# Redesigning a minibinder for a viral ankyrin repeat protein

The target is a putative ankyrin repeat protein from Megamimivirinae.

Target sequence: MVRNDKLDDNMVTHSSNLLYYITNDVYTFQRFDAMVERMKNYPDELYEINSAGETILIIAIKLKKKLALILLSKITEEFDIDAQDNNGWTALMWACRYANQSYSFDLIDMLLDKGVDIDLINHQGMTAMDILAKYHGNTKNLNIIKIAKMMISYGAE

Starting binder sequence: MTEPERRLAEEIRRLIEEDGFTYFAAGIEANKRLVRKYRGSGELMARFRKLAIEALDEFEERVKQ

A model of the two together, with the target as the first chain:
């Protein structure tokens, strides 16, 4: 029995790059499978940066897409998880900027497990923990409190 | 109360009362300042991190109420 994966890949991936799947709001199961297959077949797209110095992971986090979890689960150690955009922000810093998402604890936990440098600073001299405190310092959100505890346990200052 | 616990509690109180920090932000900043002050003693740094987590546990319980 011959699988028709090539036909489905040609219909979805022929006209698109990985950025398309992250920015498109139209949801289908076929689209998720096509995205995973594209990451496998075109792994160099993960390393591309835009004019703002942003990796595809940073873009997904800034767009508040839960899809960032899938991207993060598929990257390898060759990916520079500590890549800084043009303002010196890392994926961890952006995850802390938008730490009020339902998936934010899981996202930050995965970033920490990947061995990010928790002490990197952006061009304003702020660490990811500084950003968490700046934007969520008045929080009563239990998940943000748990994020702070988790980051301290990983050695955040 | 142990000396590290007393120092953390004093710094949190000062940040809130004198510098206008919220309780959550004060816990984070107090940890940062105390860990930096005792940098060079891995045992004390680890102890201050543990105490900061315990302070945030207490804050979390207040929020739940």
């Amino acid at each position: 029995m011959v699988r028709n994966d090539k036909l489905d890949d040609n219909m979805v991936t022929h006209s698109s790059n990985l950025l398309y799947y992250i920015t498109n709001d139209v949801y289908t199961f076929q689209r998720f499978d096509a995205m995973v297959e594209r990451m496998k077949n075109y792994p160099d797209e993960l390393y591309e940066i835009n004019s703002a110095g942003e990796t595809i992971l940073i873009i997904a986090i800034k767009l508040k897409k839960k899809l960032a979890l899938i991207l993060l689960s598929k990257i390898t150690e060759e990916f520079d998880i500590d890549a800084q955009d043009n303002n010196g922000w890392t994926a961890l810093m952006w995850a802390c900027r938008y730490a009020n998402q339902s998936y934010s604890f899981d996202l930050i936990d995965m970033l920490l497990d990947k061995g990010v440098d928790i002490d990197l600073i952006n061009h304003q001299g702020m660490t990811a923990m500084d950003i968490l405190a700046k934007y969520h310092g008045n929080t009563k959100n239990l998940n943000i409190i748990k994020i702070a505890k988790m980051m301290i346990s990983y050695g955040a200052e | 109360m142990t000396e590290p616990e007393r120092r953390l509690a004093e710094e949190i109180r000062r940040l809130i009362e004198e510098d206008g920090f919220t309780y959550f932000a004060a816990g984070i900043e107090a940890n940062k300042r105390l860990v930096r002050k005792y940098r060079g003693s891995g045992e004390l740094m680890a102890r201050f991190r543990k105490l900061a987590i315990e302070a945030l546990d207490e804050f979390e319980e207040r929020v739940k109420q």

All structures and effects here come from computation, not from experiment.

## Round 1: I53→M

In the starting design, our first baseline, I53 sits on the binder's third helix and packs against the target's K149, I152 and S153. I53→M seems to diminish predicted affinity sharply.

The variant cannot be placed on the target with confidence. Methionine is also hydrophobic, but longer and more flexible, so this patch may prefer isoleucine's compact, branched shape. I53 stays.

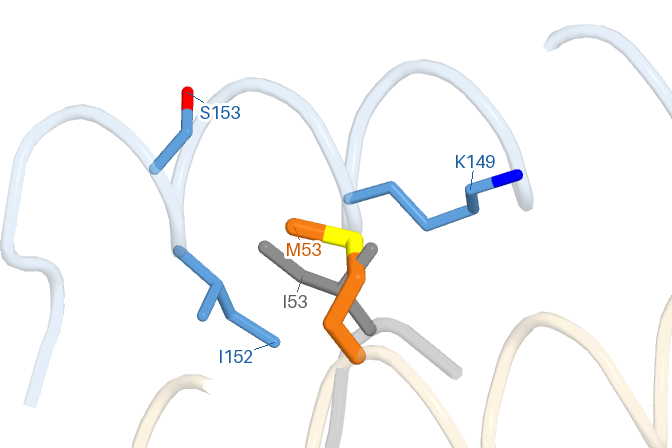
I53→M beside target residues K149, I152 and S153, with the old side chain in gray, the new one in orange and the target's residues in blue. Here and below, any dashes link polar atoms that lie close in one sampled model; the description keeps to bonds found in a majority of the models.

## Round 2: F59→L and V63→R

Farther along the binder's third helix, F59 rests on the target's I145, and V63 meets its K140 and L142. Introduced into the baseline, F59→L and V63→R produce a predicted loss in binding.

No reliable binding mode emerges. Leucine offers I145 less surface, while arginine brings a positive charge near the target's K140. Either could be responsible, and both are dropped.

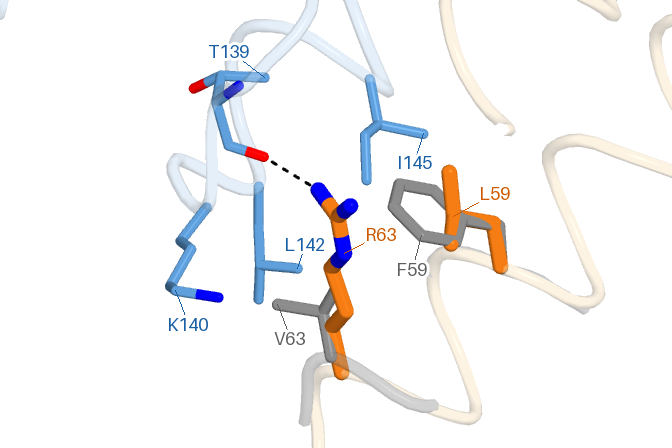
V63→R and F59→L with the target's T139, K140, L142 and I145.

## Round 3: K64→W

K64, near the binder's C-terminus, lies against the target's L142. K64→W likely makes the design a much looser binder than the baseline, according to the prediction.

The modelled complex becomes uncertain. Lysine can lay its flexible carbon chain on a leucine while keeping its charge in water, an arrangement that a rigid, bulky ring may be unable to copy. The lysine remains.

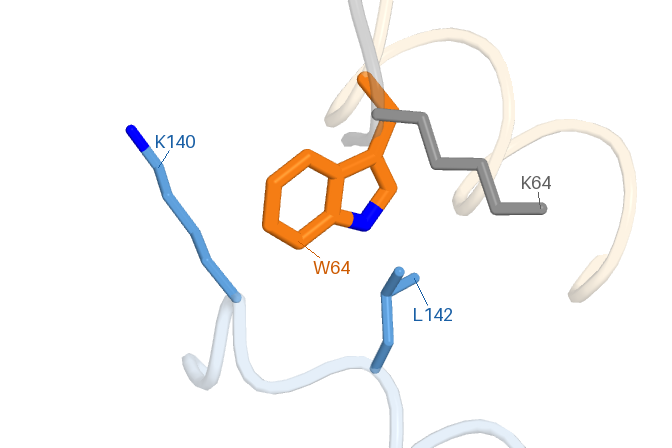
K64→W near the target's K140 and L142.

## Round 4: F24→W

F24, on the binder's second helix, nestles among the target's H136, G137, T139, I144, I145 and A148. The F24→W variant's predicted affinity decreases.

Its position on the target is unresolved. The pocket probably fits phenylalanine closely, leaving little room for a larger ring system with a polar NH. We keep F24.

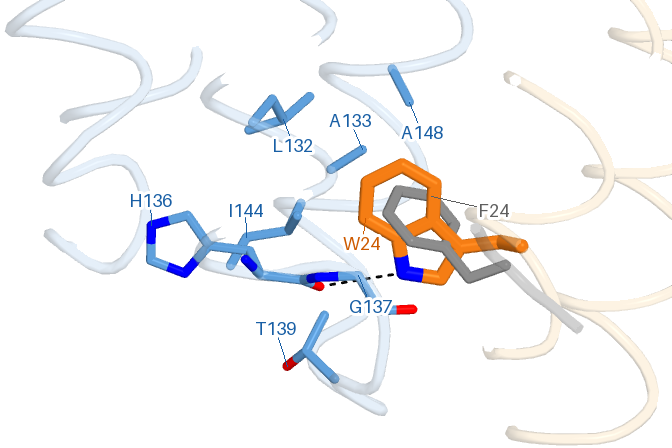
F24→W among the target's L132, A133, H136, G137, T139, I144 and A148.

## Round 5: E18→N

E18 belongs to the binder's first helix and has no lasting contact with the target. E18→N seems to enhance predicted affinity greatly.

Asparagine makes no steady contact either, so the interface does not explain the gain. Removing a negative charge might influence the binder's own fold or its overall electrostatics. The N18 design becomes the baseline.

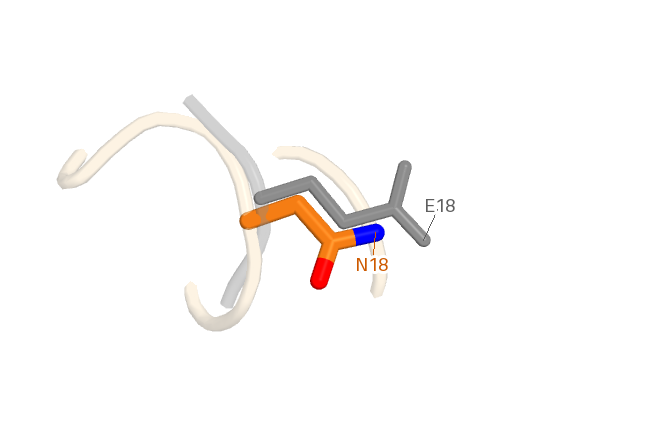
E18→N, with no target residue close enough to draw.

## Round 6: R39→A

R39, in the loop after the binder's second helix, forms a salt bridge with E157, the last residue of the target sequence. Introduced into the baseline, R39→A produces a large loss in computed binding.

The prediction no longer settles on a bound arrangement. Alanine has neither the reach nor the charge to pair with glutamate, which suggests that this bridge helps anchor the edge of the interface. R39 is retained.

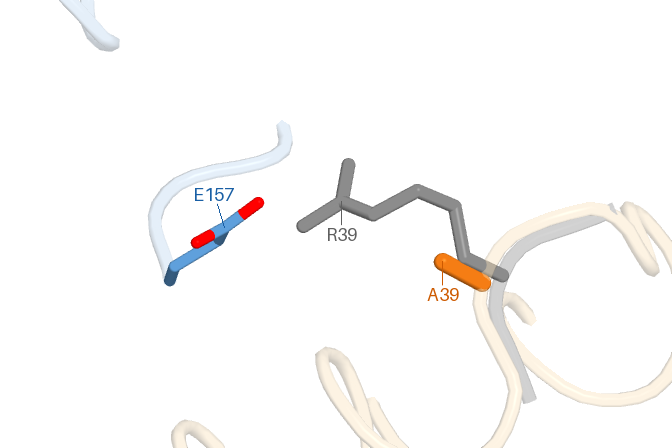
R39→A and the target's E157.

## Round 7: A25→S and E43→R

A25, on the binder's second helix, only grazes the target's G137, while E43, on the third, has no consistent target contact. Together, A25→S and E43→R likely make a tighter binder than the baseline in the model.

S25 still just brushes G137, and R43 finds no steady partner. The changes appear elsewhere: the binder's R36 gains a salt bridge with the target's E157, its R49 loses a hydrogen bond to the backbone of target G155, and its L56 stops packing against target A148.

A more positive binder may suit the acidic E157, but we cannot divide the credit between the substitutions. Both join N18 in the baseline.

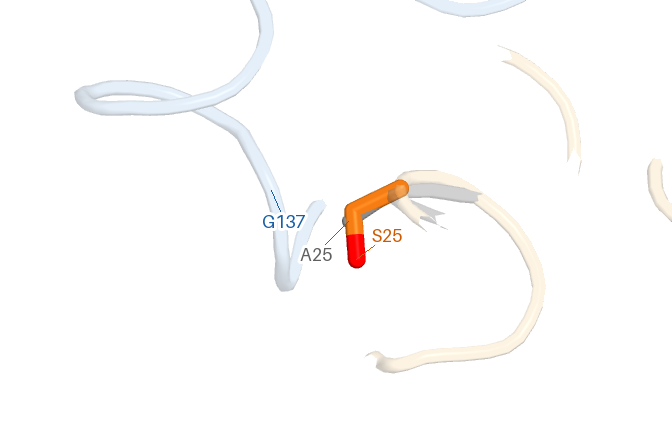
A25→S next to the target's G137.

## Round 8: F24→Y

The binder's F24 still occupies the pocket formed by the target's H136, G137, T139, I144, I145 and A148. The F24→Y variant's modelled affinity decreases steeply.

There is no trustworthy placement to inspect. Tyrosine adds only a hydroxyl, but that group needs space and is costly to bury without a hydrogen-bonding partner. Like tryptophan, it is larger and more polar than phenylalanine, which again points to a snug, nonpolar fit. F24 stays.

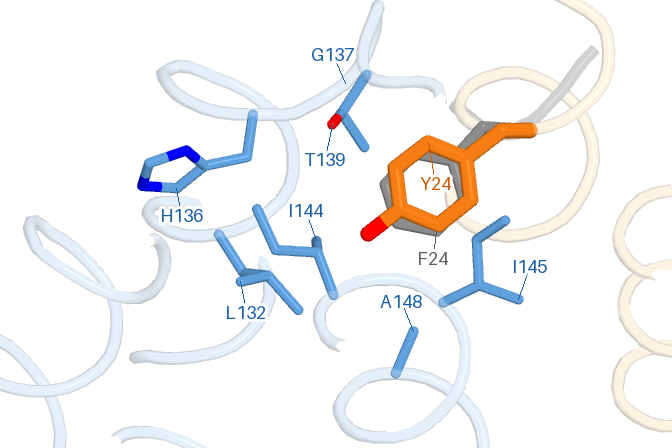
F24→Y among the target's L132, H136, G137, T139, I144, I145 and A148.

## Round 9: R49→K and F59→L

On the binder's third helix, R49 packs against the target's I152 and G155 and, in the current baseline, forms a salt bridge with its E157. F59 covers the target's I145. The combination of R49→K and F59→L seems to diminish predicted affinity severely.

How this variant would sit on the target is unclear. Lysine keeps the charge but lacks arginine's reach and broad hydrogen-bonding tip. F59→L has now appeared in two unfavorable pairs, though never alone, so its share remains unknown. Neither substitution is adopted.

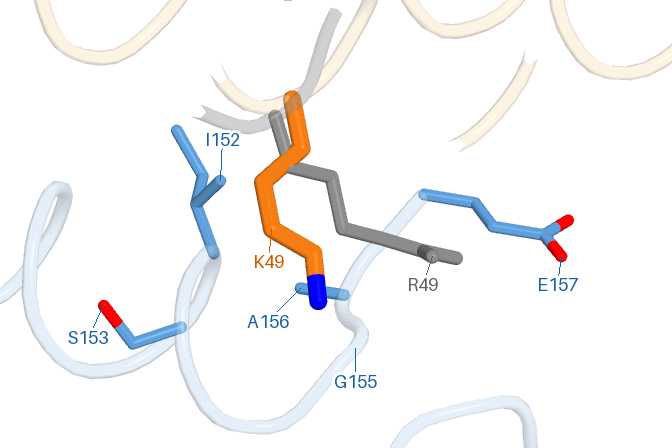
R49→K with the target's I152, S153, G155, A156 and E157.

## Round 10: R49→M

This time the binder's R49 changes alone, starting from the same packing against the target's I152 and G155 and the same bridge to E157. Introduced into the baseline, R49→M produces a large predicted loss in binding.

M49 preserves the packing on I152 and G155, and the binder's L56 regains its contact with the target's A148, but the salt bridge from position 49 is gone. Packing alone is apparently not enough, and arginine's charged tip probably matters. The baseline keeps R49.

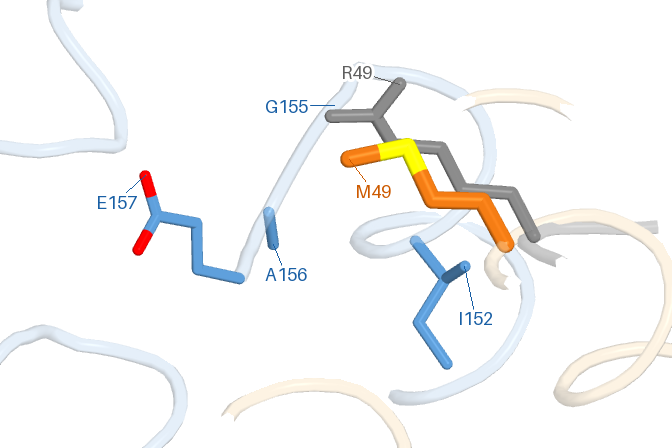
R49→M with the target's I152, G155, A156 and E157.

## Round 11: T22→I

T22, in the loop before the binder's second helix, hydrogen-bonds to the backbone of the target's G137 and leans on its N138. T22→I likely makes a far looser binder than the baseline, as computed.

The model loses confidence in the complex. Isoleucine is branched like threonine but has no hydroxyl, so it would present a greasy surface to a loop whose backbone wants a polar partner. T22 is left in place.

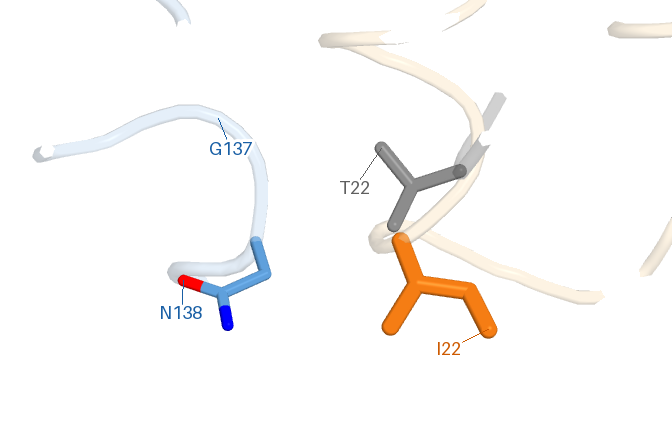
T22→I beside the target's G137 and N138.

## Round 12: K32→E

K32, on the binder's second helix, forms a salt bridge with the target's D130 and also lies against its E157. The K32→E variant's expected affinity decreases dramatically.

No dependable bound structure results. Reversing the charge would remove the bridge and put a negative group near two acidic target residues, a plausible source of repulsion. The substitution is discarded.

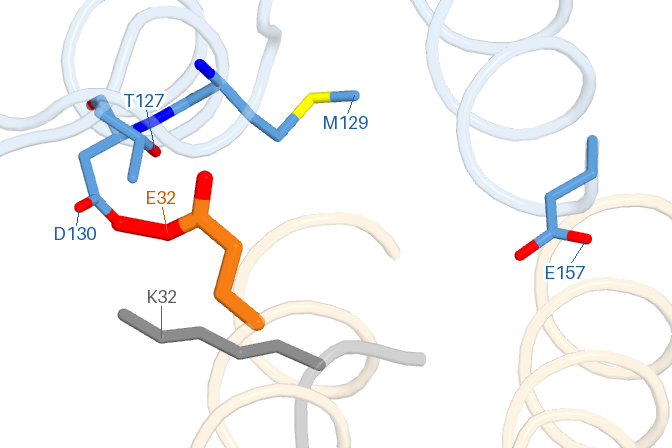
K32→E with the target's T127, M129, D130 and E157.

## Round 13: K32→N

The binder's K32, paired with the target's D130 and touching its E157, now gives way to a neutral amide. K32→N seems to diminish modelled affinity greatly.

Again the binder's placement is uncertain. Asparagine brings no negative charge, so repulsion cannot explain both results at this position. The likelier common cause is the loss of a long, positive side chain that reaches D130. K32 stays.

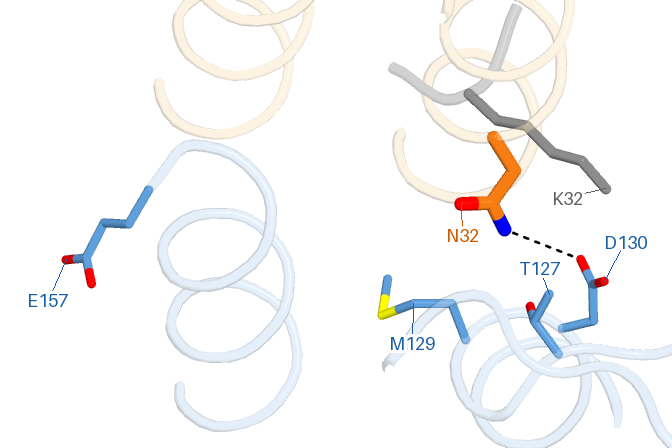
K32→N with the target's T127, M129, D130 and E157.

## Round 14: A52→Y and I53→T

On the binder's third helix, A52 makes glancing contact with the target's I152, and I53 sits against its K149, I152 and S153. Introduced into the baseline, A52→Y and I53→T produce a major loss in predicted binding.

The pair yields no convincing model of the complex. Tyrosine may crowd the space near I152, while threonine keeps isoleucine's branching but gives up hydrophobic surface. The effects cannot be separated, and both original residues remain.

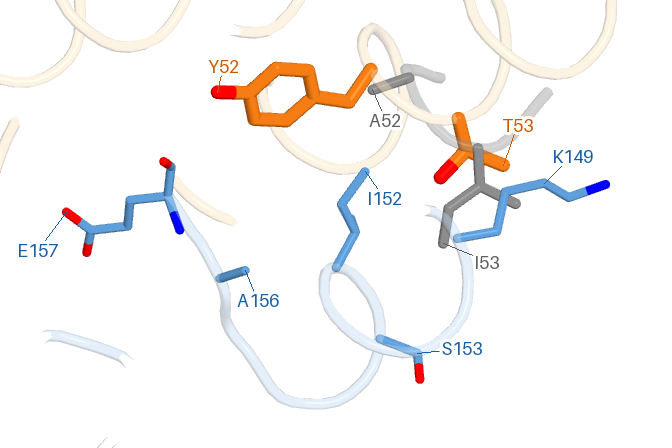
I53→T and A52→Y with the target's K149, I152, S153, A156 and E157.

## Round 15: D57→E and F59→D

Also on the binder's third helix, D57 forms a salt bridge with the target's K149, while F59 packs against its I145. By the prediction, D57→E and F59→D likely make a much looser binder than the baseline.

The bound geometry is left in doubt. Glutamate keeps the charge at position 57 but lengthens the side chain, whereas aspartate at 59 replaces a hydrophobic ring with a charge beside isoleucine. The latter looks more disruptive, though this round cannot prove it. Neither is carried forward.

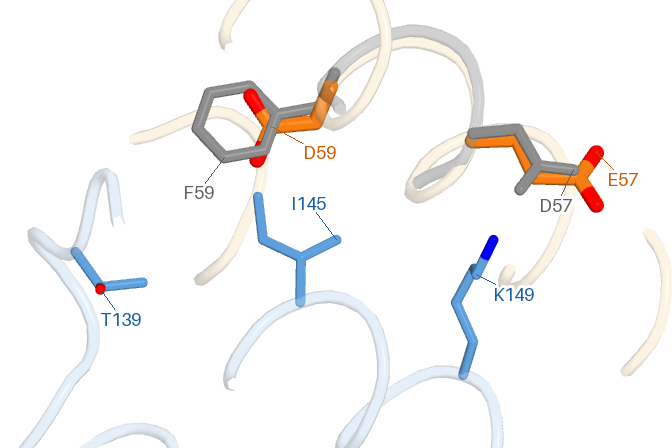
D57→E and F59→D with the target's T139, I145 and K149.

## Round 16: R7→Q

R7 lies on the binder's first helix and does not steadily touch the target. The R7→Q variant's predicted affinity increases.

Q7 has no regular target contact either, but the binder's distant E60 gains a salt bridge with the target's K146. The contacts do not reveal how the two changes are linked. This substitution removes a positive charge, so the gains so far do not simply follow a more positive binder. Q7 enters the baseline.

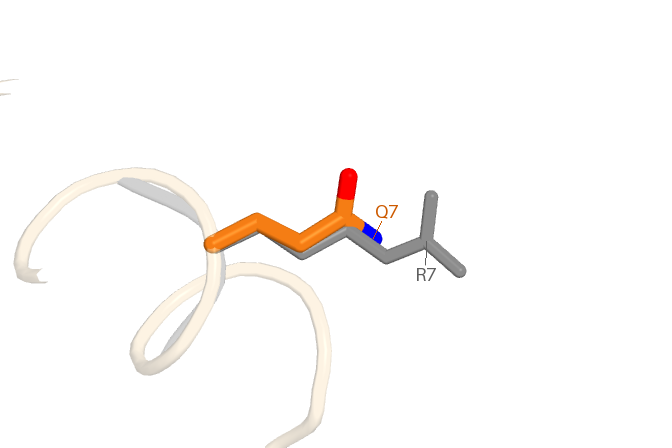
R7→Q, with no target residue near enough to be shown.

## Round 17: V35→I

V35, on the binder's second helix, packs against the target's E157. V35→I seems to diminish computed affinity sharply.

The variant has no well-defined place on the target. Isoleucine is only one carbon larger, but the binder's K32, R36, R39 and R49 also gather around E157, so even that much extra bulk may disturb the arrangement. V35 is kept.

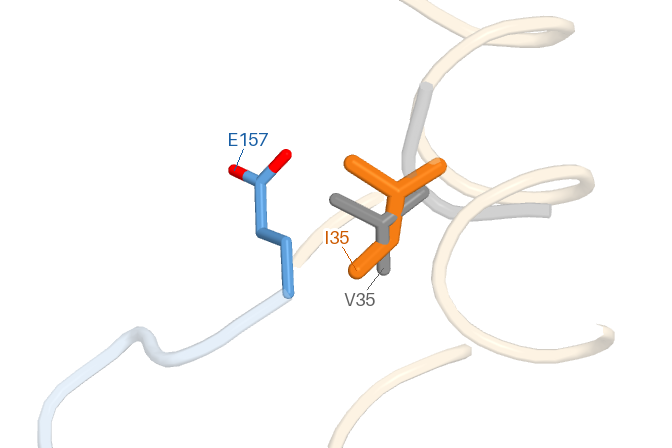
V35→I beside the target's E157.

## The resulting design

The best design is the one from round 16, carrying R7→Q, E18→N, A25→S and E43→R. It is predicted to bind far better than the starting design, and its interface is modelled with confidence.

Final binder sequence: MTEPERQLAEEIRRLIENDGFTYFSAGIEANKRLVRKYRGSGRLMARFRKLAIEALDEFEERVKQ

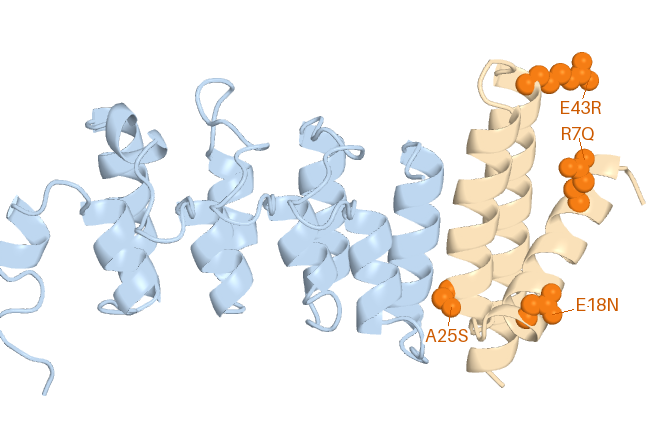
The whole final complex, with the target in pale blue, the binder in pale orange and the side chains that differ from the start as orange spheres.

## What this target wants from a binder

The predictions favor closely fitted hydrophobic side chains: phenylalanine at binder position 24, in the pocket around the target's I144, I145 and A148, and isoleucine at 53, against its I152. The binder's I28, L56, F59 and V63 extend this packing, although none was tested alone.

Around that core, they favor long, positive side chains facing the target's acidic residues: K32 for D130, and R39 and R49 for E157, joined by R36, with a compact V35 alongside. The target's K146 and K149 are met by the binder's acidic E60, with D57 also pairing with K149. The binder's T22 supplies a small polar partner for the backbone of target G137, and its flexible K64 lies on target L142.

The predictions argue against larger or more polar rings at binder position 24, added bulk at 35 or 64, methionine at 53, a nonpolar residue at 22, and losing the positive charge at 32, 39 or 49. Every predicted gain came from positions with little or no target contact, so the favored approach is to preserve these interface residues and explore the rest of the binder.